Variants of a minibinder against a Kordiimonas TIGR02444 family protein

A methionine, set beside a tryptophan on a helical surface rich in charged side chains, marked the middle of the site on the target, a TIGR02444 family protein from Kordiimonas. All structures and binding outcomes here were computed, and none came from an assay.

Target sequence: MQVNPDQFWQFCNSVYSATGVKEACLEAQDLYGADINLIFVYLWYDYQGLLLSLPIREKLETVSAMWQREKLAPHRARRRDAKGTPIYESMLAAELGMEKDEQAALLAVIGENASVRNDTPTTEKTSNCAEYFSGLGAPFSLLKPLISDHYRKPHPTD

Starting binder sequence: MKRFKGVSEELYKENKEYFDEIEEVLEYFSESTGYTYEVSLERREDGLFLVIKAITPEGNVDSEYSLRVDFLLPESERNR

Backbone model:
Amino acid sequence: MQVNPDQFWQFCNSVYSATGVKEACLEAQDLYGADINLIFVYLWYDYQGLLLSLPIREKLETVSAMWQREKLAPHRARRRDAKGTPIYESMLAAELGMEKDEQAALLAVIGENASVRNDTPTTEKTSNCAEYFSGLGAPFSLLKPLISDHYRKPHPTD
Amino acid sequence: MKRFKGVSEELYKENKEYFDEIEEVLEYFSESTGYTYEVSLERREDGLFLVIKAITPEGNVDSEYSLRVDFLLPESERNR
């Protein structure tokens, strides 16, 4: 299953605007070191009920870690220090460009041949995001704004 | 395969898409920062790791970190 980058970007914007999602993502990022772009990749598959294989998740998490450590985290620190100055808005625009570039890199790792676990449907506690948060030590309760509407009826035939 | 110490030609070829993506990402950062990156594959007691050294334009190691890459191991060895 190949993901169109523009469709993915629109998905991210739609989810991020939902009540409580921005705050949950920022808390996951700031307190637990989560990569918001990787959260959205995992939500994309979670919303389709597709659990990514461990090898794919490890690949994604290595790419995510390099982007966060080498580019986005240092840039965000500089941007926060520039708040209230004339360059703040241009730093936000540059940061957005970096986010889109990372999304493309993450999607390229998955490609058309994503390995999925076909016999395990996603649930609130068995999902790509849940496994990601667990590995970070982040509390499961932080996921609730991200998934609440999609898990209120856990059976797809309903 | 210019910067992947300890990665055999066969391992690289079997995982070409992954290593090509890693190289592309590190090249992007090298162009942005002036840093160079040394990457080595290291078998540890608890798993397989990519070790990444970030080297300043002056030649000093600025940082070093490790990423778990057990997916590069044969399936039988991944639960060690």

The 80-residue binder faced the site with its first helix, three strands and a loop. Its Ile22, Leu26, Phe29, Ile52, Tyr65 and Leu67 gathered around that methionine, Met66. The target's Pro55, Glu58 and Lys59 lay toward one end, and its Trp67, Arg69, Glu70 and Lys71 toward the other. Each round mutated the template, meaning the best design so far, and was judged against it.

Round 1 combined S32W and R68Q. Binder Ser32, in the first helix, had hydrogen-bonded to target Lys71, while Arg68, in the third strand, had grazed target Glu58 and Thr62. The pair was predicted to impair binding. No reliable pose emerged, though a bulky indole may have been a poor substitute for a small hydroxyl.

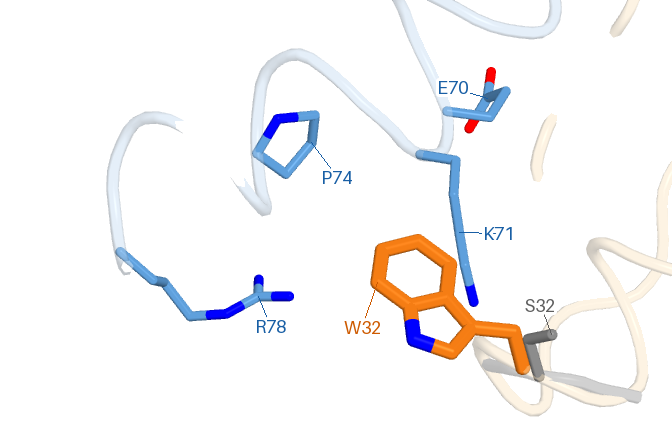
S32W on the template's pose, with the old side chain gray, the new one orange, and target Glu70, Lys71, Pro74 and Arg78 blue. Only one of the repeated predictions is pictured each time, with dashes for its possible hydrogen bonds; the text counts only contacts that most of the models share.

Round 2 tried S32R with N60E, again replacing the serine bonded to target Lys71, along with a loop asparagine that had no steady contact. This variant was predicted to bind more weakly. Its placement was uncertain, but arginine beside lysine could have brought charge repulsion.

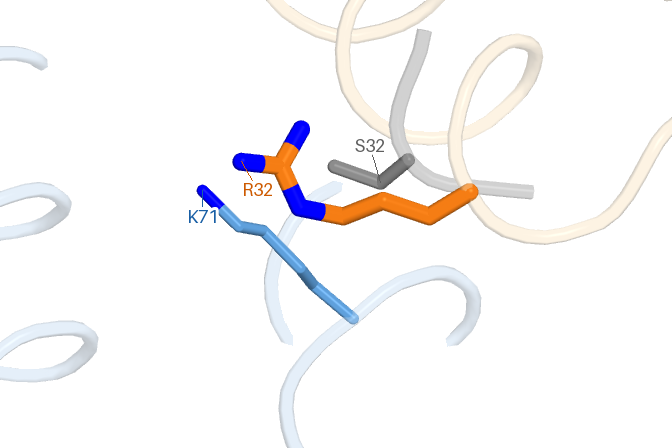
S32R with target Lys71.

Round 3 made Y18M and R68K. In the first helix, binder Tyr18 had rested against target Lys59 and hydrogen-bonded to Thr62, whereas the binder's Arg68 made only glancing contact. The mutations were predicted to be deleterious. With no dependable structure, loss of the tyrosine hydroxyl was only a possible cause.

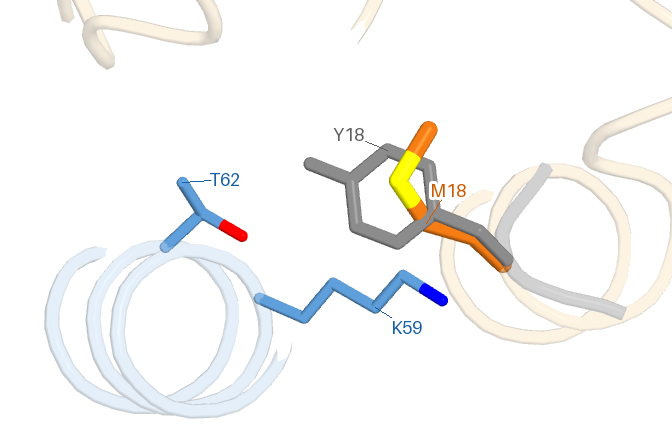
Y18M on the template's pose, with target Lys59 and Thr62.

Round 4 introduced S63Y and F71Q. Binder Ser63, in the third strand, had scarcely reached target Arg69. The loop residue Phe71 had lain against target Pro55, Glu58 and Lys59, with a backbone hydrogen bond to Glu58. Together the mutations were predicted to boost binding greatly, and the variant became the template.

Tyr63 now leaned on target Arg69, and Gln71 kept only the Pro55 contact. The pose shifted, giving binder Glu21 a salt bridge to target Lys59 and bringing binder Tyr37 and Tyr65 against target Met66 and Ala65, respectively. The binder lost Tyr18's hydrogen bond to target Thr62, Glu21's contact with target Val109 and Ile22's with target Met66. Aromatic rings pair well with arginine's flat guanidinium group, which may have helped, but neither mutation was tested alone.

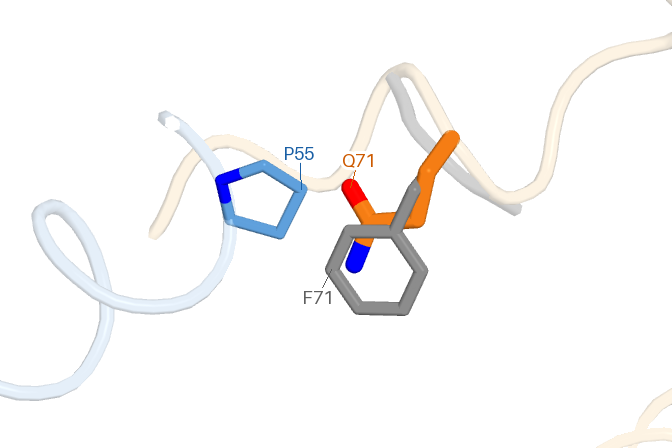
F71Q near target Pro55, with the earlier binder laid onto the variant's pose.

Round 5 paired S32R with Y63D. In the new template, these two binder positions had rested against target Lys71 and Arg69, respectively. Binding was predicted to diminish sharply, and no trustworthy pose remained. Although aspartate could in principle pair with arginine, it apparently did not offset the lost ring, the added positive charge near Lys71, or both.

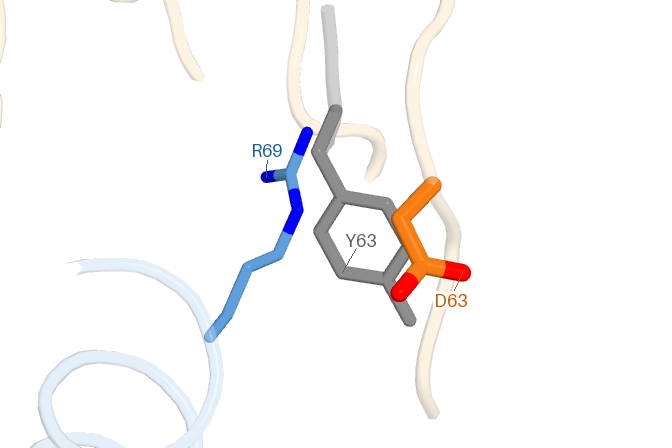
Y63D with target Arg69.

Round 6 applied S32R and N60E to this template, in which Ser32 touched target Lys71 and Asn60 still lacked a steady partner. The combination was predicted to be very harmful. The binder could not be placed reliably. Repulsion from Lys71 fitted all three S32R variants, although each carried a second mutation.

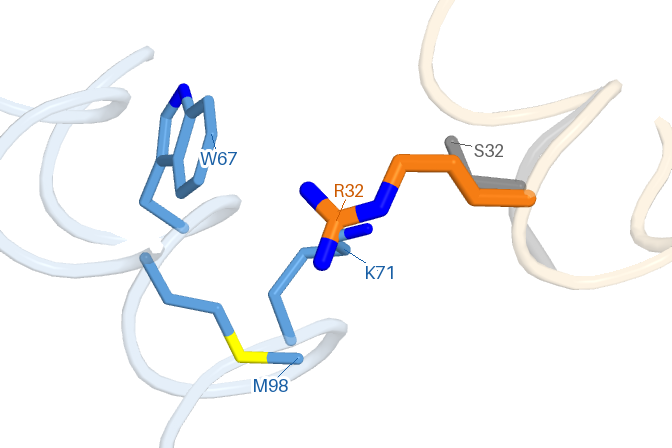
S32R on the template's pose, with target Trp67, Lys71 and Met98.

Round 7 changed the first helix with E21D and V25L. Binder Glu21 had formed the salt bridge to target Lys59, and Val25 had just brushed target Val63. The variant was predicted to bind far more tightly and was carried forward as the template. Asp21 kept the salt bridge on a shorter side chain, while Leu25 settled against Val63. Leucine's longer reach plausibly filled a hydrophobic gap, and aspartate may have held the ion pair with less flexibility, but their contributions were not separated.

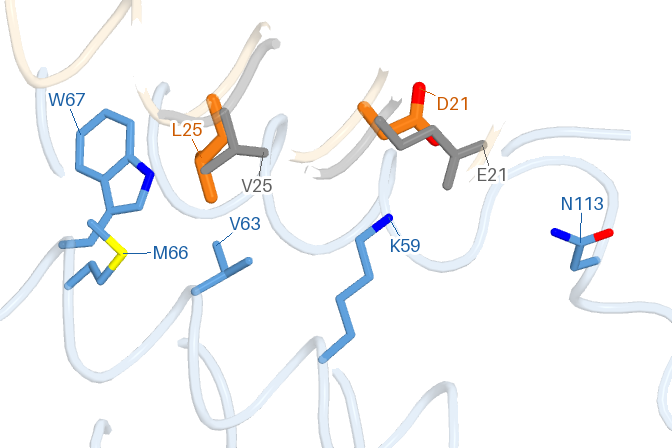
E21D and V25L among target Lys59, Val63, Met66, Trp67 and Asn113.

Round 8 tested L25G and Y28L in the same helix. Leu25 had met target Val63, and Tyr28 had lain against target Trp67 while hydrogen-bonding to Lys71. These mutations were predicted to impair binding severely, leaving the pose unresolved. Glycine offered no side chain and could have loosened the helix, and leucine lacked both the ring and the hydroxyl of tyrosine.

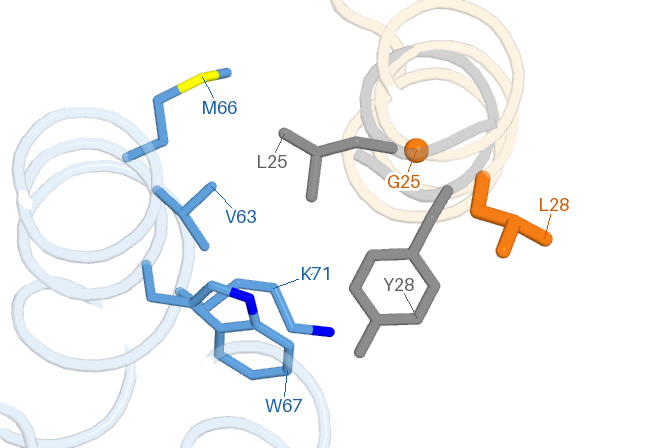
Y28L and L25G on the template's pose, with target Val63, Met66, Trp67 and Lys71.

Round 9 brought F29I and L67F. The helix residue Phe29 had contacted target Met66, Trp67, Glu70 and Lys71, and Leu67, in the third strand, had contacted target Glu58, Lys59 and Thr62. The exchange was predicted to be strongly deleterious. No dependable complex resulted. Both positions stayed hydrophobic, so shape probably mattered at one or both.

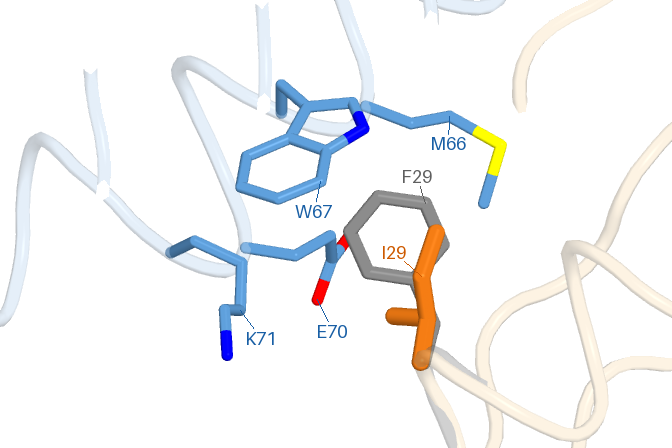
F29I on the template's pose, with target Met66, Trp67, Glu70 and Lys71.

Round 10 joined I22Q to Y63D. Ile22, in the binder's first helix, had only skimmed target Lys59, while Tyr63 had leaned on target Arg69. Much weaker binding was predicted, without a settled pose. Losing the tyrosine ring was again a candidate cause, though a polar glutamine might also have disturbed the binder's own packing.

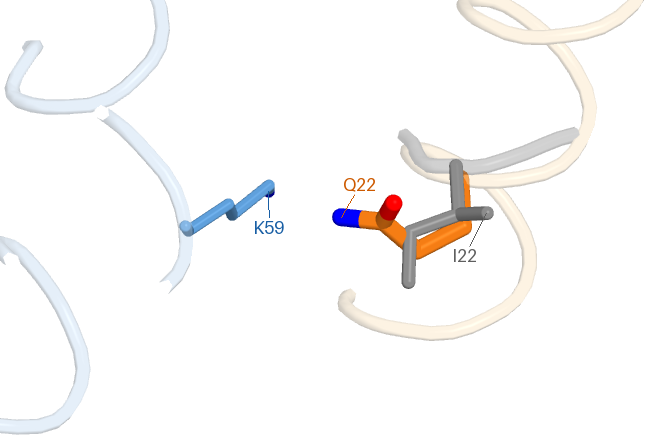
I22Q on the template's pose, with target Lys59.

Round 11 made T33Y and Y65K. Binder Thr33, in the first helix, had lightly touched target Glu70. Tyr65, in the third strand, had spanned target Ala65, Met66, Arg69 and Glu70, hydrogen-bonding to the last. The pair was predicted to diminish binding greatly. The new contacts were uncertain, but a flexible lysine probably could not cover the same surface, and tyrosine at position 33 may have added crowding.

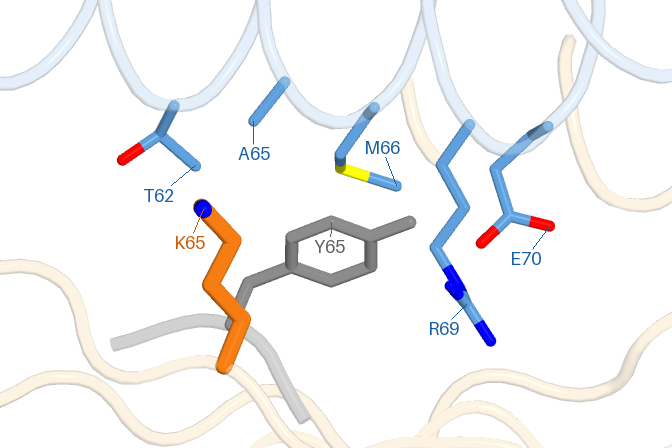
Y65K on the template's pose, with target Ala65, Met66, Arg69 and Glu70.

Round 12 combined D21E and L67A. Binder Asp21 had paired with target Lys59, and Leu67 had sat against target Glu58, Lys59 and Thr62. The change was predicted to be highly harmful. The binder adopted a different pose, in which both new residues merely grazed target Pro86. Since glutamate had supported the salt bridge in an earlier template, lost leucine packing seemed the likelier reason for the move, though it was not isolated.

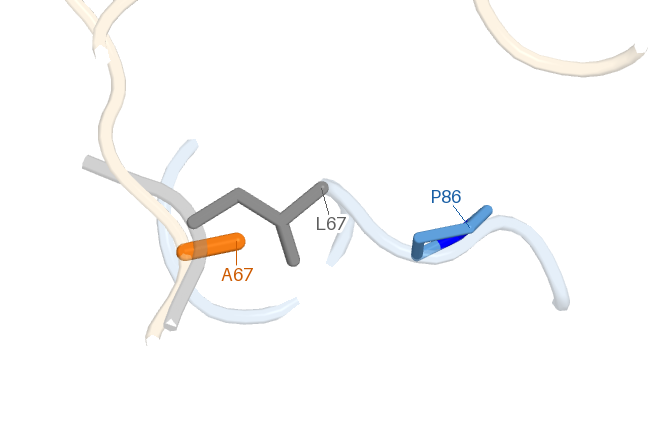
L67A near target Pro86, with the template laid onto the variant's pose.

Round 13 introduced F29R and Y65E. Both binder rings had touched target Met66 and Glu70, with Phe29 extending to target Trp67 and Lys71, and Tyr65 to target Ala65 and Arg69. The variant was predicted to bind far more weakly and had no reliable placement. Charged groups were presumably poor replacements for rings around a nonpolar methionine.

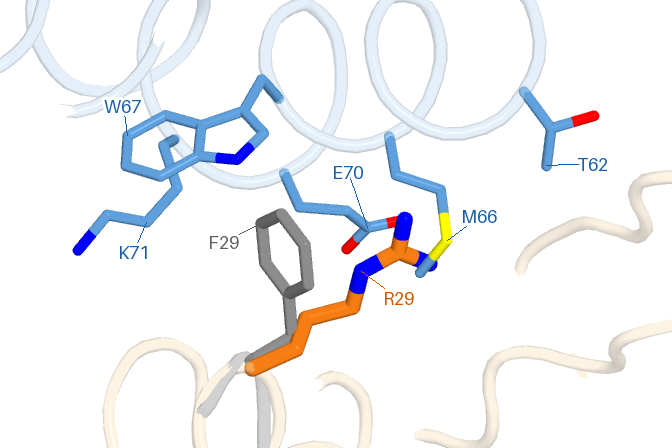
F29R on the template's pose, with target Met66, Trp67, Glu70 and Lys71.

Round 14 tried D21Q and Y28F. Asp21 had supplied the salt bridge to target Lys59, and Tyr28 had engaged target Trp67 and Lys71. Binding was predicted to be heavily impaired. In a shifted pose, Gln21 brushed target Ser14, and Phe28 lay against target Gln7 and Trp44. Binder Leu25 left target Val63, and binder Leu26 and Tyr37 left target Met66. The missing charge and hydroxyl may together have held the helix in register.

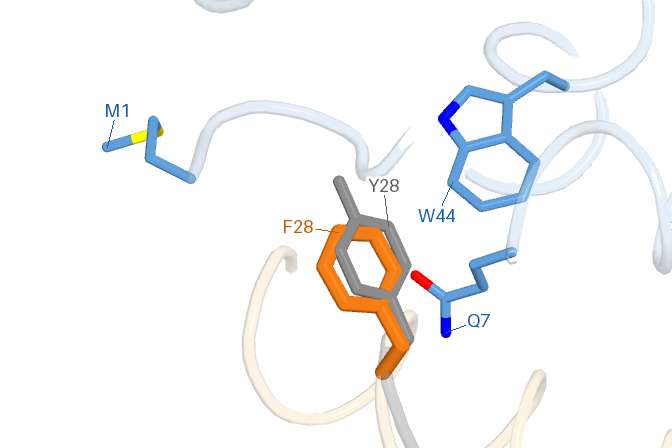
Y28F near target Met1, Gln7 and Trp44, with the template laid onto the variant's pose.

Round 15 placed Y28P and F29R side by side, at binder positions that had both contacted target Trp67 and Lys71. This was predicted to be strongly deleterious, and the complex was poorly defined. Proline probably distorted the helix, while the two mutations also removed the rings that had met Trp67.

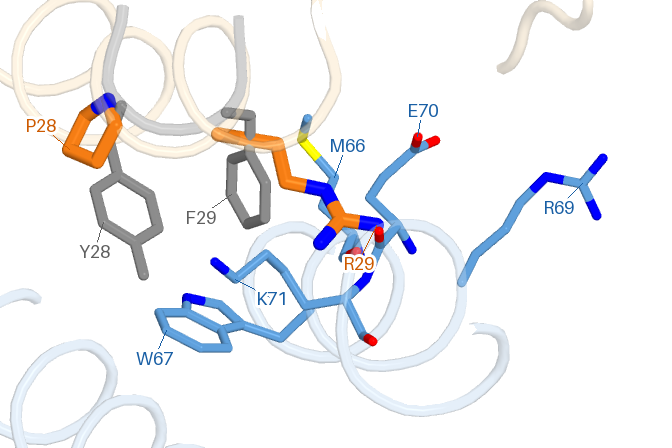
F29R and Y28P on the template's pose, with target Met66, Trp67, Arg69, Glu70 and Lys71.

Round 16 made T33D and Y65E. Thr33 had sat at the fringe of target Glu70, and Tyr65 had hydrogen-bonded to it while covering its neighbors. The mutations were predicted to diminish binding steeply. In a different pose, Asp33 formed a salt bridge with target Arg78. Glu65 lay against target Ser90 and Met91, hydrogen-bonding to the serine and to the methionine's backbone. Two acids near Glu70 may have driven the binder from its site, and the new polar contacts apparently did not compensate.

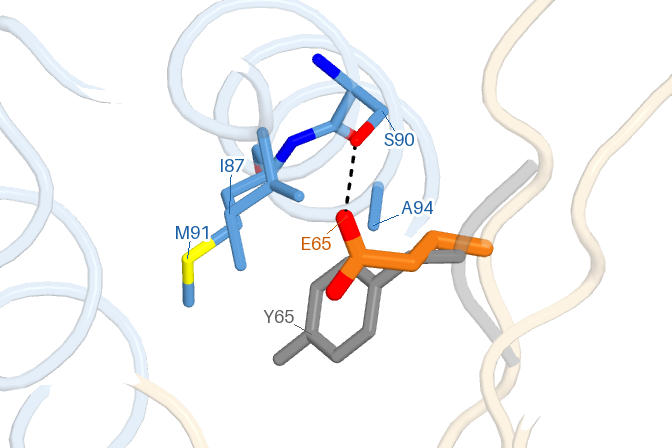
Y65E near target Ile87, Ser90, Met91 and Ala94, with the template laid onto the variant's pose.

Round 17 paired S32E with Y37E. Ser32 had only marginal contact with target Lys71 in this template, while Tyr37, in the first strand, had touched target Met66 and hydrogen-bonded to Glu70. The variant was predicted to bind much more weakly. No clear pose was obtained, but glutamate at position 37 could have turned a hydrogen bond into repulsion and uncovered part of the methionine.

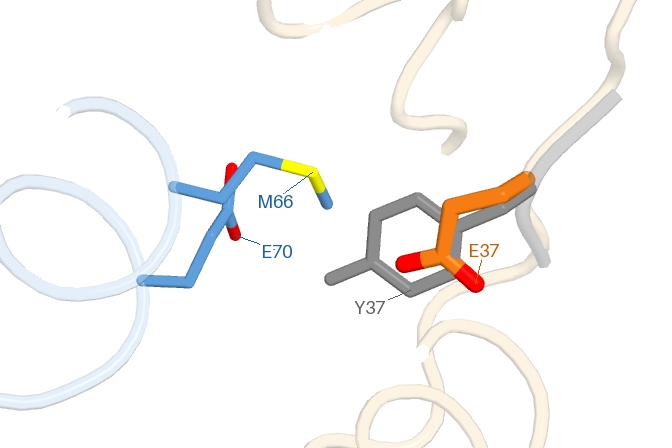
Y37E on the template's pose, with target Met66 and Glu70.

Round 18 tested Y37I and Q71M. Binder Tyr37 had bridged target Met66 and Glu70, and the loop's Gln71 had rested on target Pro55. The pair was predicted to be very harmful, with the binder's position left uncertain. Isoleucine lacked tyrosine's reach and hydroxyl, which offered one explanation, while the effect of the new methionine remained unknown.

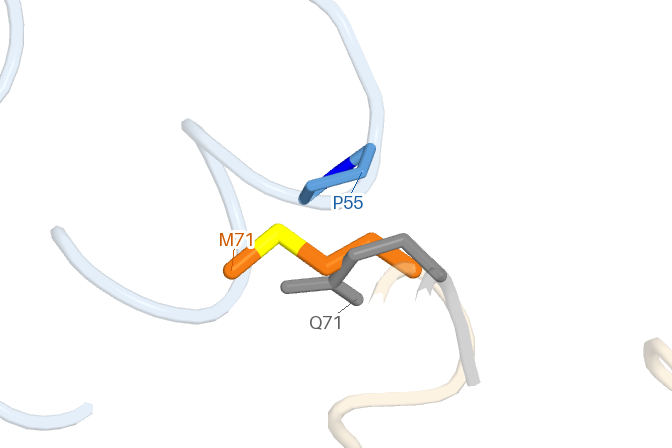
Q71M on the template's pose, with target Pro55.

Round 19 combined K5R and Y65E. Lys5, in a binder loop, had made no lasting target contact, whereas Tyr65 had covered target Ala65, Met66, Arg69 and Glu70. The mutations were predicted to impair binding greatly, and no credible pose emerged. With so conservative a companion change, loss of the tyrosine was the likelier cause, in keeping with every other variant at position 65.

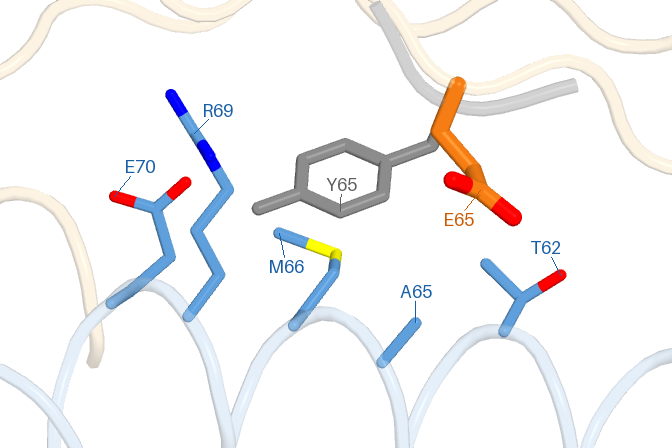
Y65E on the template's pose, with target Thr62, Ala65, Met66, Arg69 and Glu70.

The best design overall came from round 7 and carried E21D, V25L, S63Y and F71Q. It was predicted to bind far more tightly than the start, and its interface was modelled with confidence.

Final binder sequence: MKRFKGVSEELYKENKEYFDDIEELLEYFSESTGYTYEVSLERREDGLFLVIKAITPEGNVDYEYSLRVDQLLPESERNR

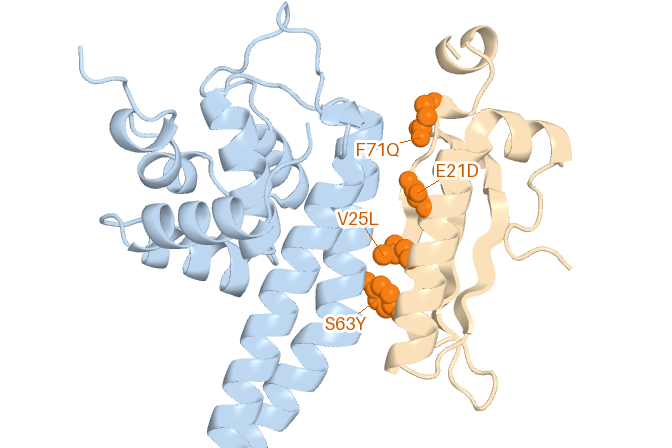
The whole final complex, with the target pale blue, the binder pale orange and side chains that differ from the start as orange spheres.

The predictions favored a binder that covered target Met66 and Trp67 with aromatic and hydrophobic side chains. Binder Leu26, Phe29, Tyr37 and Tyr65 surrounded the methionine, while Tyr28 and Phe29 met the tryptophan. Tyrosine seemed especially suited to this mixed surface because it offered both packing and a hydrogen bond, from positions 37 and 65 to target Glu70 and from position 28 to target Lys71.

Around that center, the favored binder had an aspartate at 21 for target Lys59, a leucine at 25 for target Val63, and a leucine at 67 against target Glu58, Lys59 and Thr62. Its Tyr63 and Asp62 shared target Arg69, through packing and a salt bridge, while its Arg68 and Gln71 met target Glu58 and Pro55, respectively.

The predictions disfavored variants that put charges in place of the binder's rings at 29, 37, 63 or 65, bulky or charged residues at 32, or glycine or proline in the contacting helix. They also disfavored those that resized Leu67 or removed the charge at 21 along with the hydroxyl at 28. Because the mutations always came in pairs, each single-position preference remained an inference.